Side-chain requirements of a minibinder against a DUF4252 protein

A surface that mixes aromatic rings with charged and polar groups poses a double problem: a binder must cover the nonpolar area without leaving polar groups buried and unpaired. The site considered here, on a DUF4252 domain-containing protein from Moraxellaceae, is such a surface. All structures and binding effects described below are predicted rather than measured.

Target sequence: MMKKIYISLLFLSGFSGQVYSAEIDQATANRFISNFYQAIHKHDMTTVSKMMDDKVTIKIVLAETTPQQTFTLTKVDYLQQWKAIWRFASDEKYELKNVKVNTLNGLAVVSLQGKQNRVFFGKKTVQENDLNIMLNNDQNRLKIVAINSNTKLG

Starting minibinder, 65 residues: MIEQIKKVLDDIAKEYGVPIYFYKTDDGVVVKIDADKNDPNYRKIRSDLFVLAMMLNLDLKIESL

Modelled complex:
Amino acid sequence: MMKKIYISLLFLSGFSGQVYSAEIDQATANRFISNFYQAIHKHDMTTVSKMMDDKVTIKIVLAETTPQQTFTLTKVDYLQQWKAIWRFASDEKYELKNVKVNTLNGLAVVSLQGKQNRVFFGKKTVQENDLNIMLNNDQNRLKIVAINSNTKLG
Amino acid sequence: MIEQIKKVLDDIAKEYGVPIYFYKTDDGVVVKIDADKNDPNYRKIRSDLFVLAMMLNLDLKIESL
């Protein structure tokens, strides 16, 4: 499938004018992403926010809607959505699978499959995400600079 | 279900000090947030409503001042 090749070419074009001197291996990316979702599971807004660049871009595509719906969020919107989830949900369980990292110009592009189980108003809900998360090294600290999600609700 | 949603909207309105109105129309359900869409409290309420609509598979139209 040629989608990954085209996405890589777009990222190369978009980041050629910015130099980030970070080498991020698979183990480091795994620990960072695990720590991010652990902070989410613990409702630790401070840690979640600190792991994200203030100018992070978030794009969510709802794959099962007709027509397909796309939402672009700021960091503030994204954090507020987690706050809303924490307010209304119970029995939260978060699973991460197939975590793959590709290092490009000192940046990591991490792809993974996330499964989020929650209870909303007594109803079990499942959210499945195909995620691409871009990390950079900002003054020896890893930060999320982009999140792209293809999301199924079920 | 409708009564639960109304109670949640009342709780959200009380938390942010912003009136929220819930209307049934011929084409569906409308929620009006009585704040300007650039108001930080509007954005917080909109995010709460987005999560509710998404998780409960509700088709909500959201309006502002």

Two binder helices form the starting interface. From the first, V8 and I12 rest on target F88, while E15 and Y16 reach target R87 and Q80. The second runs from a salt bridge between its R43 and target D77 to nonpolar contacts with target F120, F121 and L153. Each design adds binder mutations to the best design so far and is compared with it.

E15M leaves predicted affinity about the same and is not kept. The salt bridge to target R87 gives way to methionine packing on that arginine. Binder Y16 gains a hydrogen bond to R87 and binder D48 loses contact with target A84, so gains and losses may cancel.

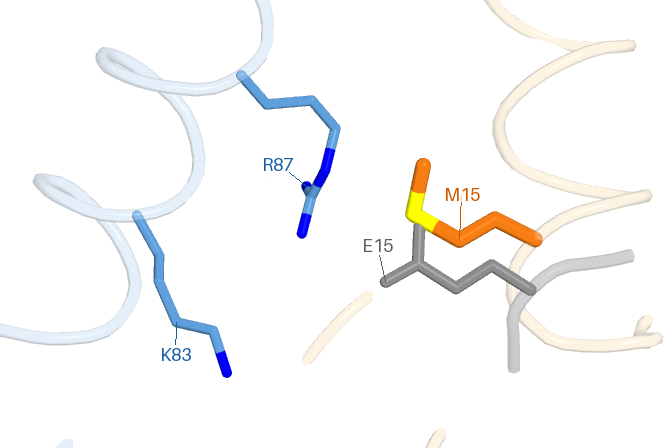
E15M beside target K83 and R87, with the old side chain gray, the new one orange and target residues blue. In every panel, a dashed line is a polar contact in that particular model; only those that persist from model to model count as bonds in the text.

With E15D, computed binding is again little changed, and glutamate stays. Aspartate retains the charge on a shorter side chain, but its placement is too uncertain to say whether it reaches target R87.

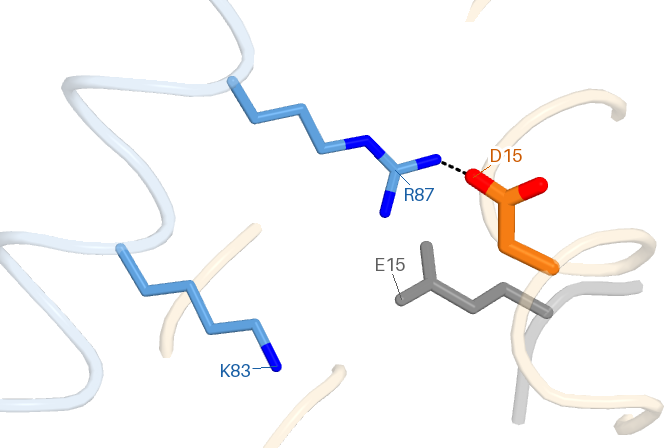
E15D beside target K83 and R87.

L52V is predicted to stabilize the complex and is carried forward. In the second helix, leucine lies against target F88 and F121, whereas valine only grazes target F120 and F121; binder E15 also gains packing on target R87. A smaller side chain may let the helices settle better, though the contacts alone do not explain the gain.

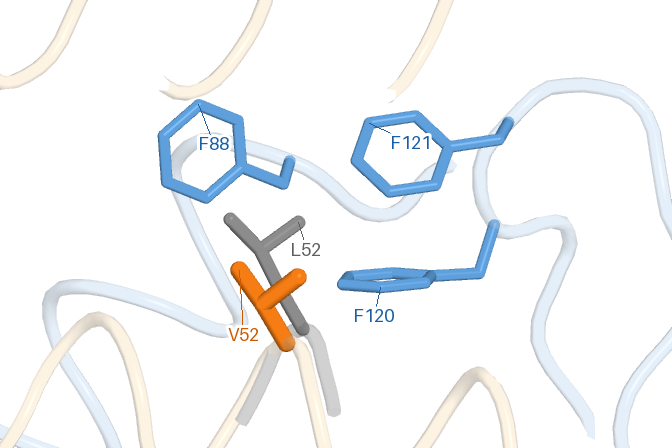
L52V among target F88, F120 and F121.

For Q4T+R43V+D48L+F50M, predicted affinity is far lower, and the set is dropped. Beforehand, binder Q4 hydrogen-bonds to the backbone of target F121, R43 pairs with target D77, D48 hydrogen-bonds to target Q80, and F50 lies on target F71 and Q81. No reliable bound structure emerges. Removing three polar partners is plausibly costly, but no single mutation can be blamed.

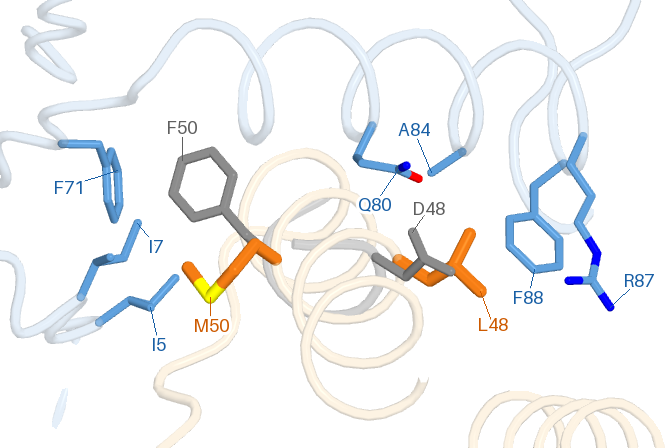
D48L and F50M with target residues including F71, Q80, A84 and R87.

Computed binding goes down with M54S, so methionine remains. This second-helix residue touches target L153. The serine cannot be placed with confidence, but it is probably too short and polar to cover that leucine.

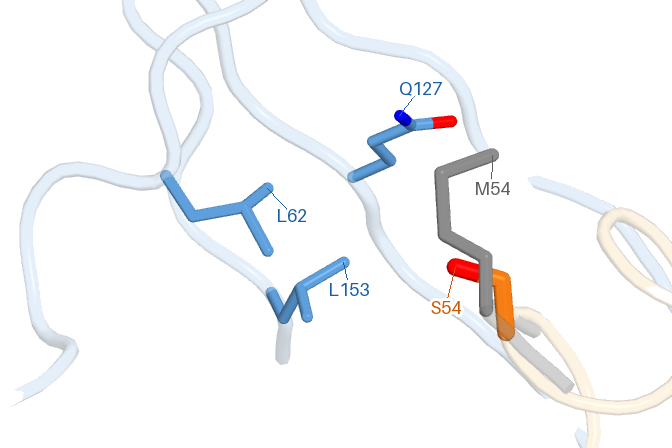
M54S near target L62, Q127 and L153.

The Q4E+Y16W+V52T+M54E design is much less likely to bind, by the model, and is set aside. It alters the residues that hydrogen-bond to target F121 and Q80, puts a hydroxyl near target F120 and F121, and puts a charge where methionine meets target L153. Its geometry is unresolved, so a penalty for burying polar groups is only one possible cause.

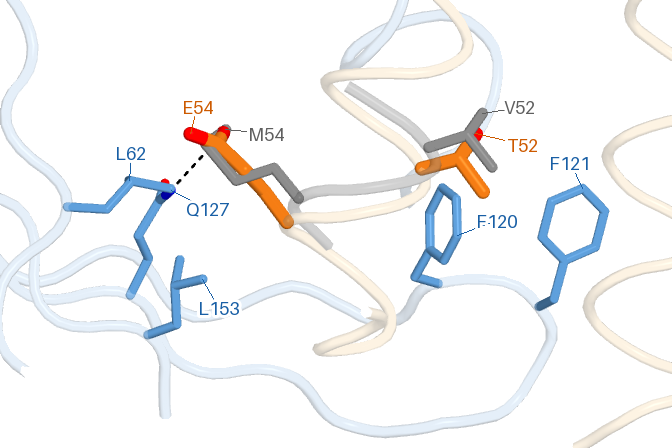
M54E and V52T with target L62, F120, F121 and L153.

I12F+Y16D+M54Q+M55L is predicted to destabilize the complex greatly and is discarded. Binder I12, M54 and M55 originally cover target F88, L153 and F120, respectively, and Y16 hydrogen-bonds to target Q80. The new contacts are unknown; altered shape, shorter reach and added polarity could all contribute.

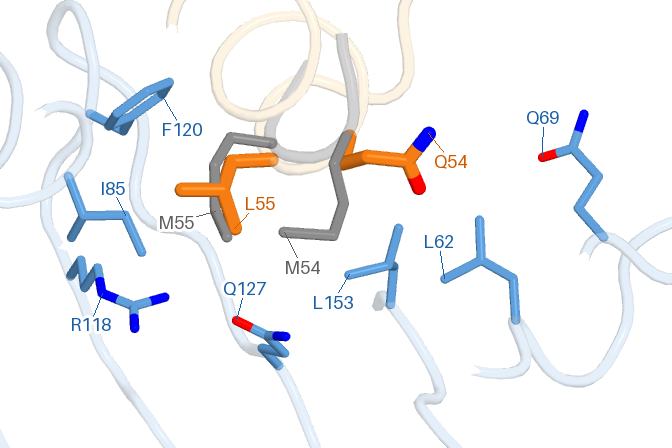
M55L and M54Q with target residues including L62, F120 and L153.

With E15L+K44A+L56K, computed binding falls steeply, and none of the three is retained. Binder E15 had formed salt bridges with target K83 and R87, K44 had leaned on target Q80, and L56 on target F120 and F121. A lysine may suit those rings poorly, but the variant has no dependable structure and the effects cannot be separated.

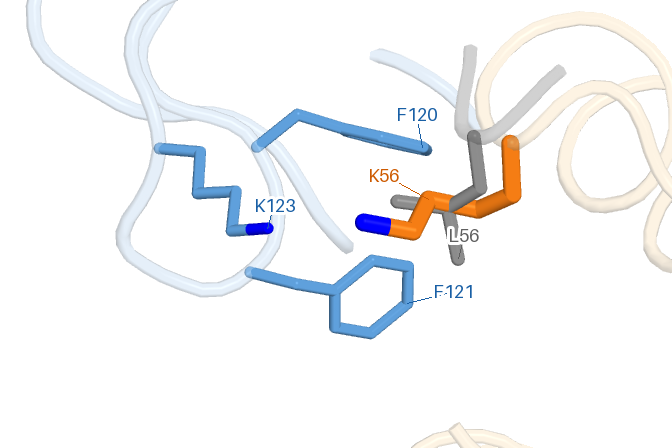
L56K near target F120, F121 and K123.

R43Y lowers predicted affinity and is not adopted. Although the tyrosine's position is uncertain, a neutral ring cannot reproduce the arginine's salt bridge to target D77, which suggests that this charge pair matters.

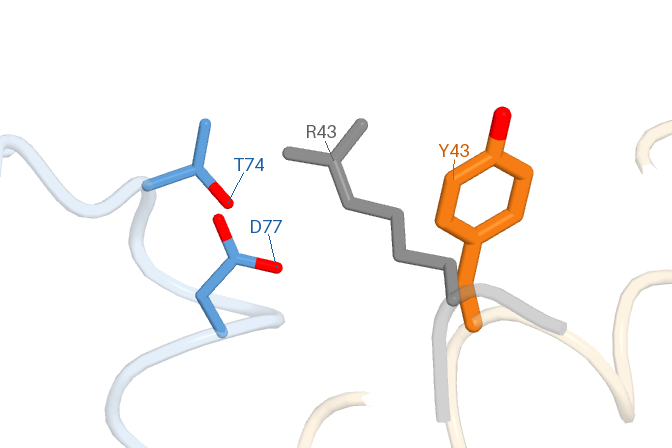
R43Y beside target T74 and D77.

D11E makes little difference to computed binding, leaving the best design so far unchanged. Both first-helix residues make a backbone hydrogen bond with target R87. Glutamate gives up the aspartate's salt bridge to R87 and instead lies against target F88, apparently an even trade.

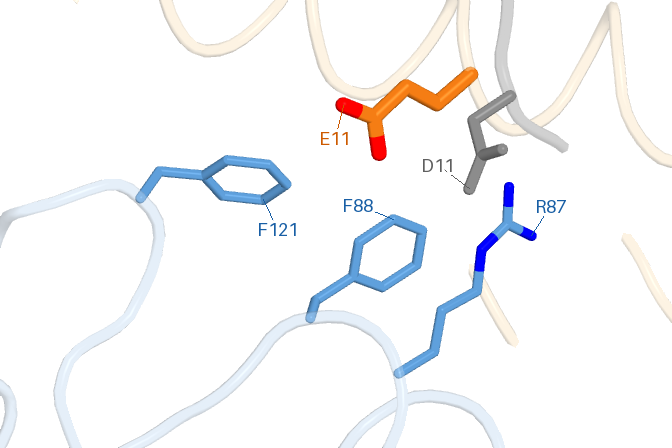
D11E with target R87, F88 and F121.

Q4D+R43S+M54I makes the design less likely to bind, by the model, and is rejected. The replaced residues supply the hydrogen bond to target F121, the salt bridge to target D77 and packing on target L153. The new arrangement is undetermined, but the loss agrees with the earlier single mutations at binder positions 43 and 54.

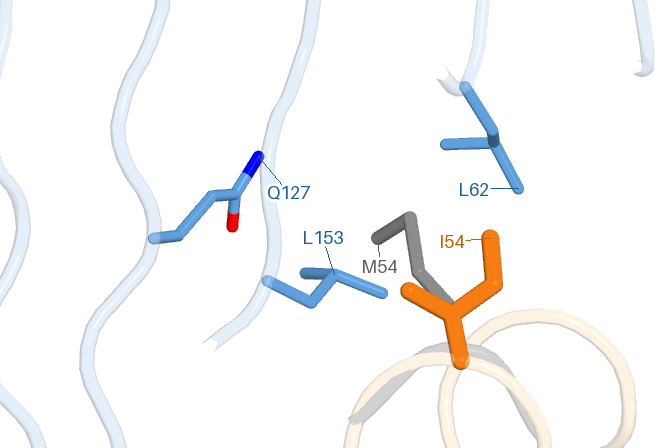
M54I near target L62, Q127 and L153.

Predicted affinity is lower for E15K, and glutamate is kept. Lysine, which is not reliably positioned, replaces an acid paired with target K83 and R87. Since neutral methionine was tolerated here, repulsion between positive charges is a likelier cause than the loss of salt bridges alone.

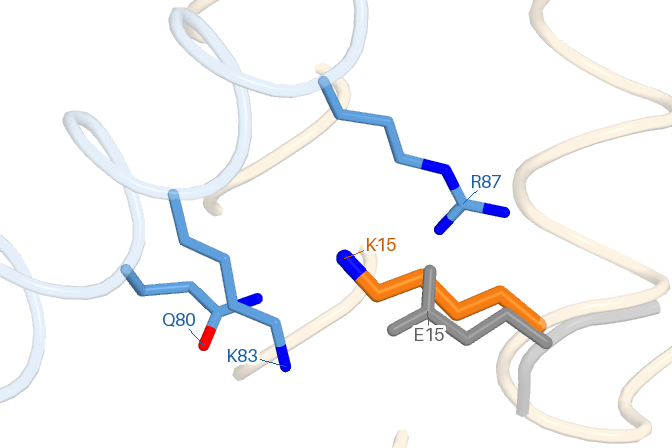
E15K laid onto the earlier design's pose, with target Q80, K83 and R87.

Computed binding goes up with S47I, which joins L52V in the best design so far. In the second helix, serine touches only target Q80, while isoleucine spans target D77, Q80 and Q81. These polar residues have methylene groups in their side chains, which the larger nonpolar residue probably covers more fully.

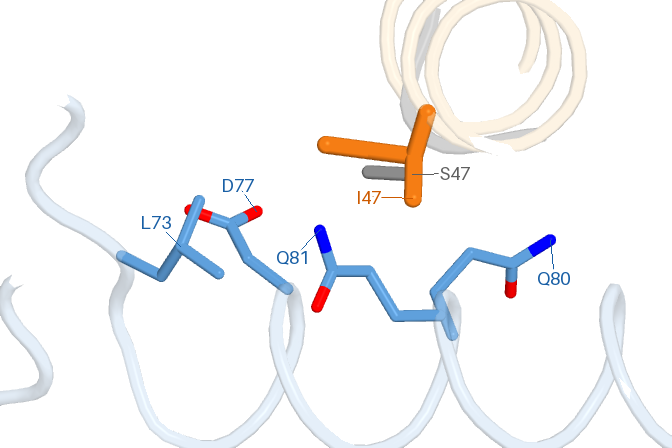
S47I with target L73, D77, Q80 and Q81.

K44Q is predicted to destabilize the complex severely, so lysine stays. Both residues rest against target Q80, and the contacts therefore do not account for the loss. The positive charge may matter in some less direct way.

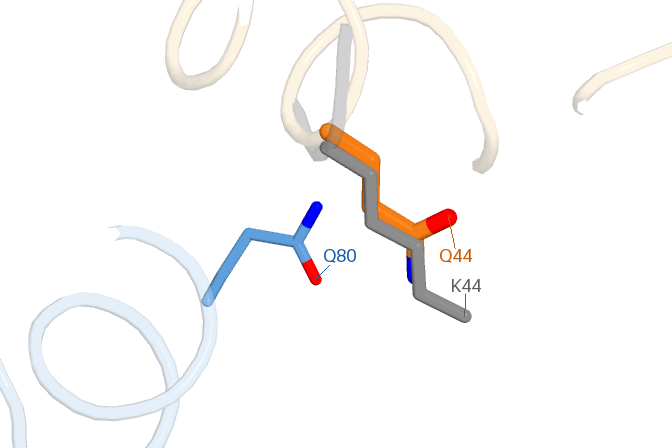
K44Q beside target Q80.

For K7R+D11T+I12L+D48E, predicted affinity is much higher, and all four mutations are carried forward. In the first helix, R7 brushes target F121 where lysine had no steady contact, T11 trades a backbone hydrogen bond with target R87 for packing on R87 and F88, and L12 keeps the contact with target F88. In the second, E48 preserves the hydrogen bond to target Q80 and contact with target A84, while adding a salt bridge to R87 that D48 lacks in the preceding design. Binder Q4 also gains packing on target F121, and M54 on target L62. The longer acid and broader packing may both help, but neither is tested alone.

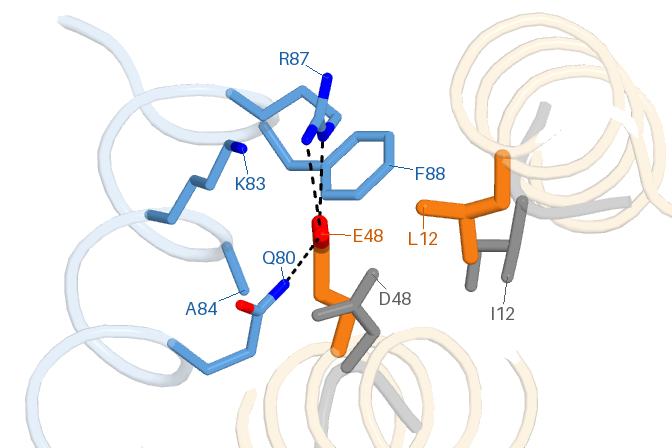
D48E and I12L with target Q80, A84, R87 and F88.

E15A leaves the design about as likely to bind, by the model, and is not taken up. Alanine gives up the salt bridges to target K83 and R87 and scarcely reaches R87. As with methionine, the result implies that these bridges add little net stability, perhaps because water competes for the charges.

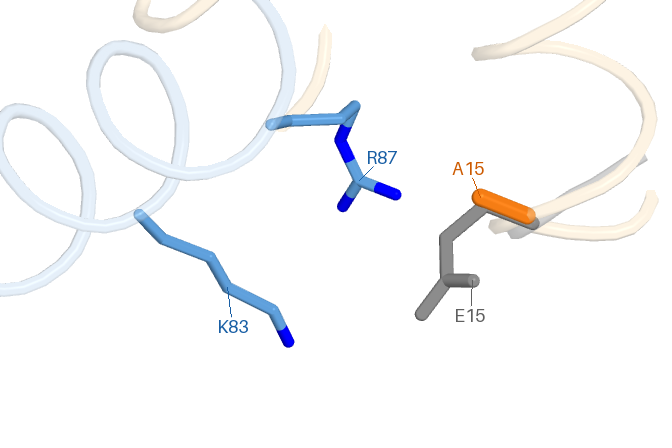
E15A beside target K83 and R87.

Q4V+V8A+K37E raises computed binding and is kept. Binder V4 loses the glutamine's hydrogen bond to the backbone of target F121 but still lies against that residue, and A8 maintains the contacts of valine with target F88 and F121. Binder position 37, in a loop, has no steady target contact before or after. Smaller side chains may fit the rings more closely, although an effect of the charge reversal cannot be excluded.

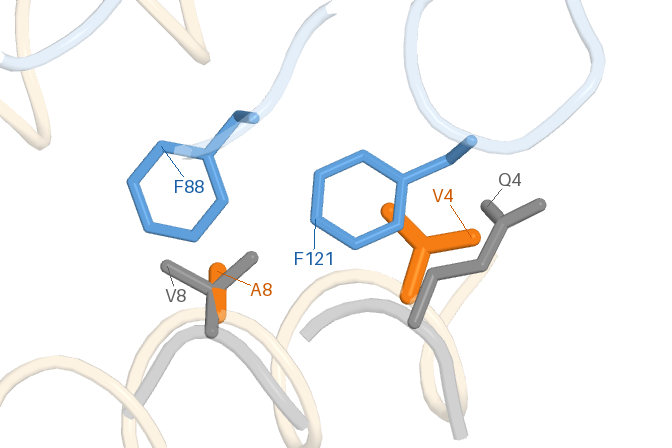
V8A and Q4V against target F88 and F121.

The best design overall is thus Q4V+K7R+V8A+D11T+I12L+K37E+S47I+D48E+L52V. Its predicted affinity is far higher than that of the start, and its interface is modelled with confidence.

Final sequence: MIEVIKRALDTLAKEYGVPIYFYKTDDGVVVKIDADENDPNYRKIRIELFVVAMMLNLDLKIESL

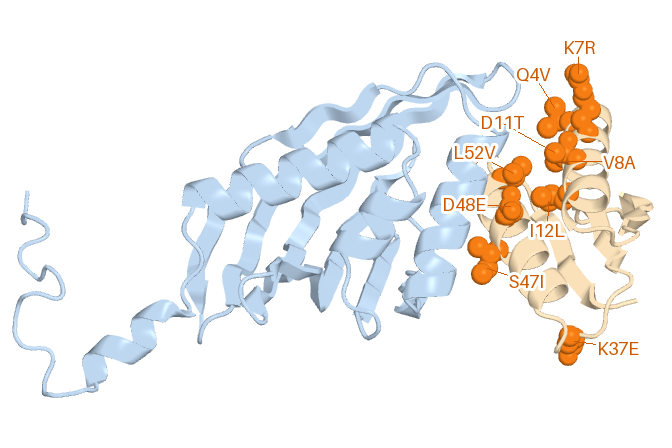
The final complex, with the target pale blue, the binder pale orange and side chains that differ from the start as orange spheres.

Taken together, the predictions favor a binder that covers target F88, F120 and F121 with mostly nonpolar side chains of modest size. Binder V4, A8, T11, L12, V51, V52, M55 and L56 serve this role, and position 52 shows that larger is not always better. Alongside them, binder F50 meets target F71, methionine is favored at position 54 against target L62 and L153, and isoleucine is preferred to serine at position 47 across target D77, Q80 and Q81.

Among the binder's polar positions, the favored pattern is arginine at 43 for target D77, lysine at 44 beside target Q80, and tyrosine at 16 and glutamate at 48 for target Q80 and R87, although the evidence for those last two positions comes from combined mutations. Position 15 accepts either acid, methionine or alanine. The predictions argue against lysine at 15, loss of the basic side chain at 43 or 44, and a small polar residue at 54; more tentatively, they also disfavor charges at 54 and 56, where the binder faces nonpolar target surface.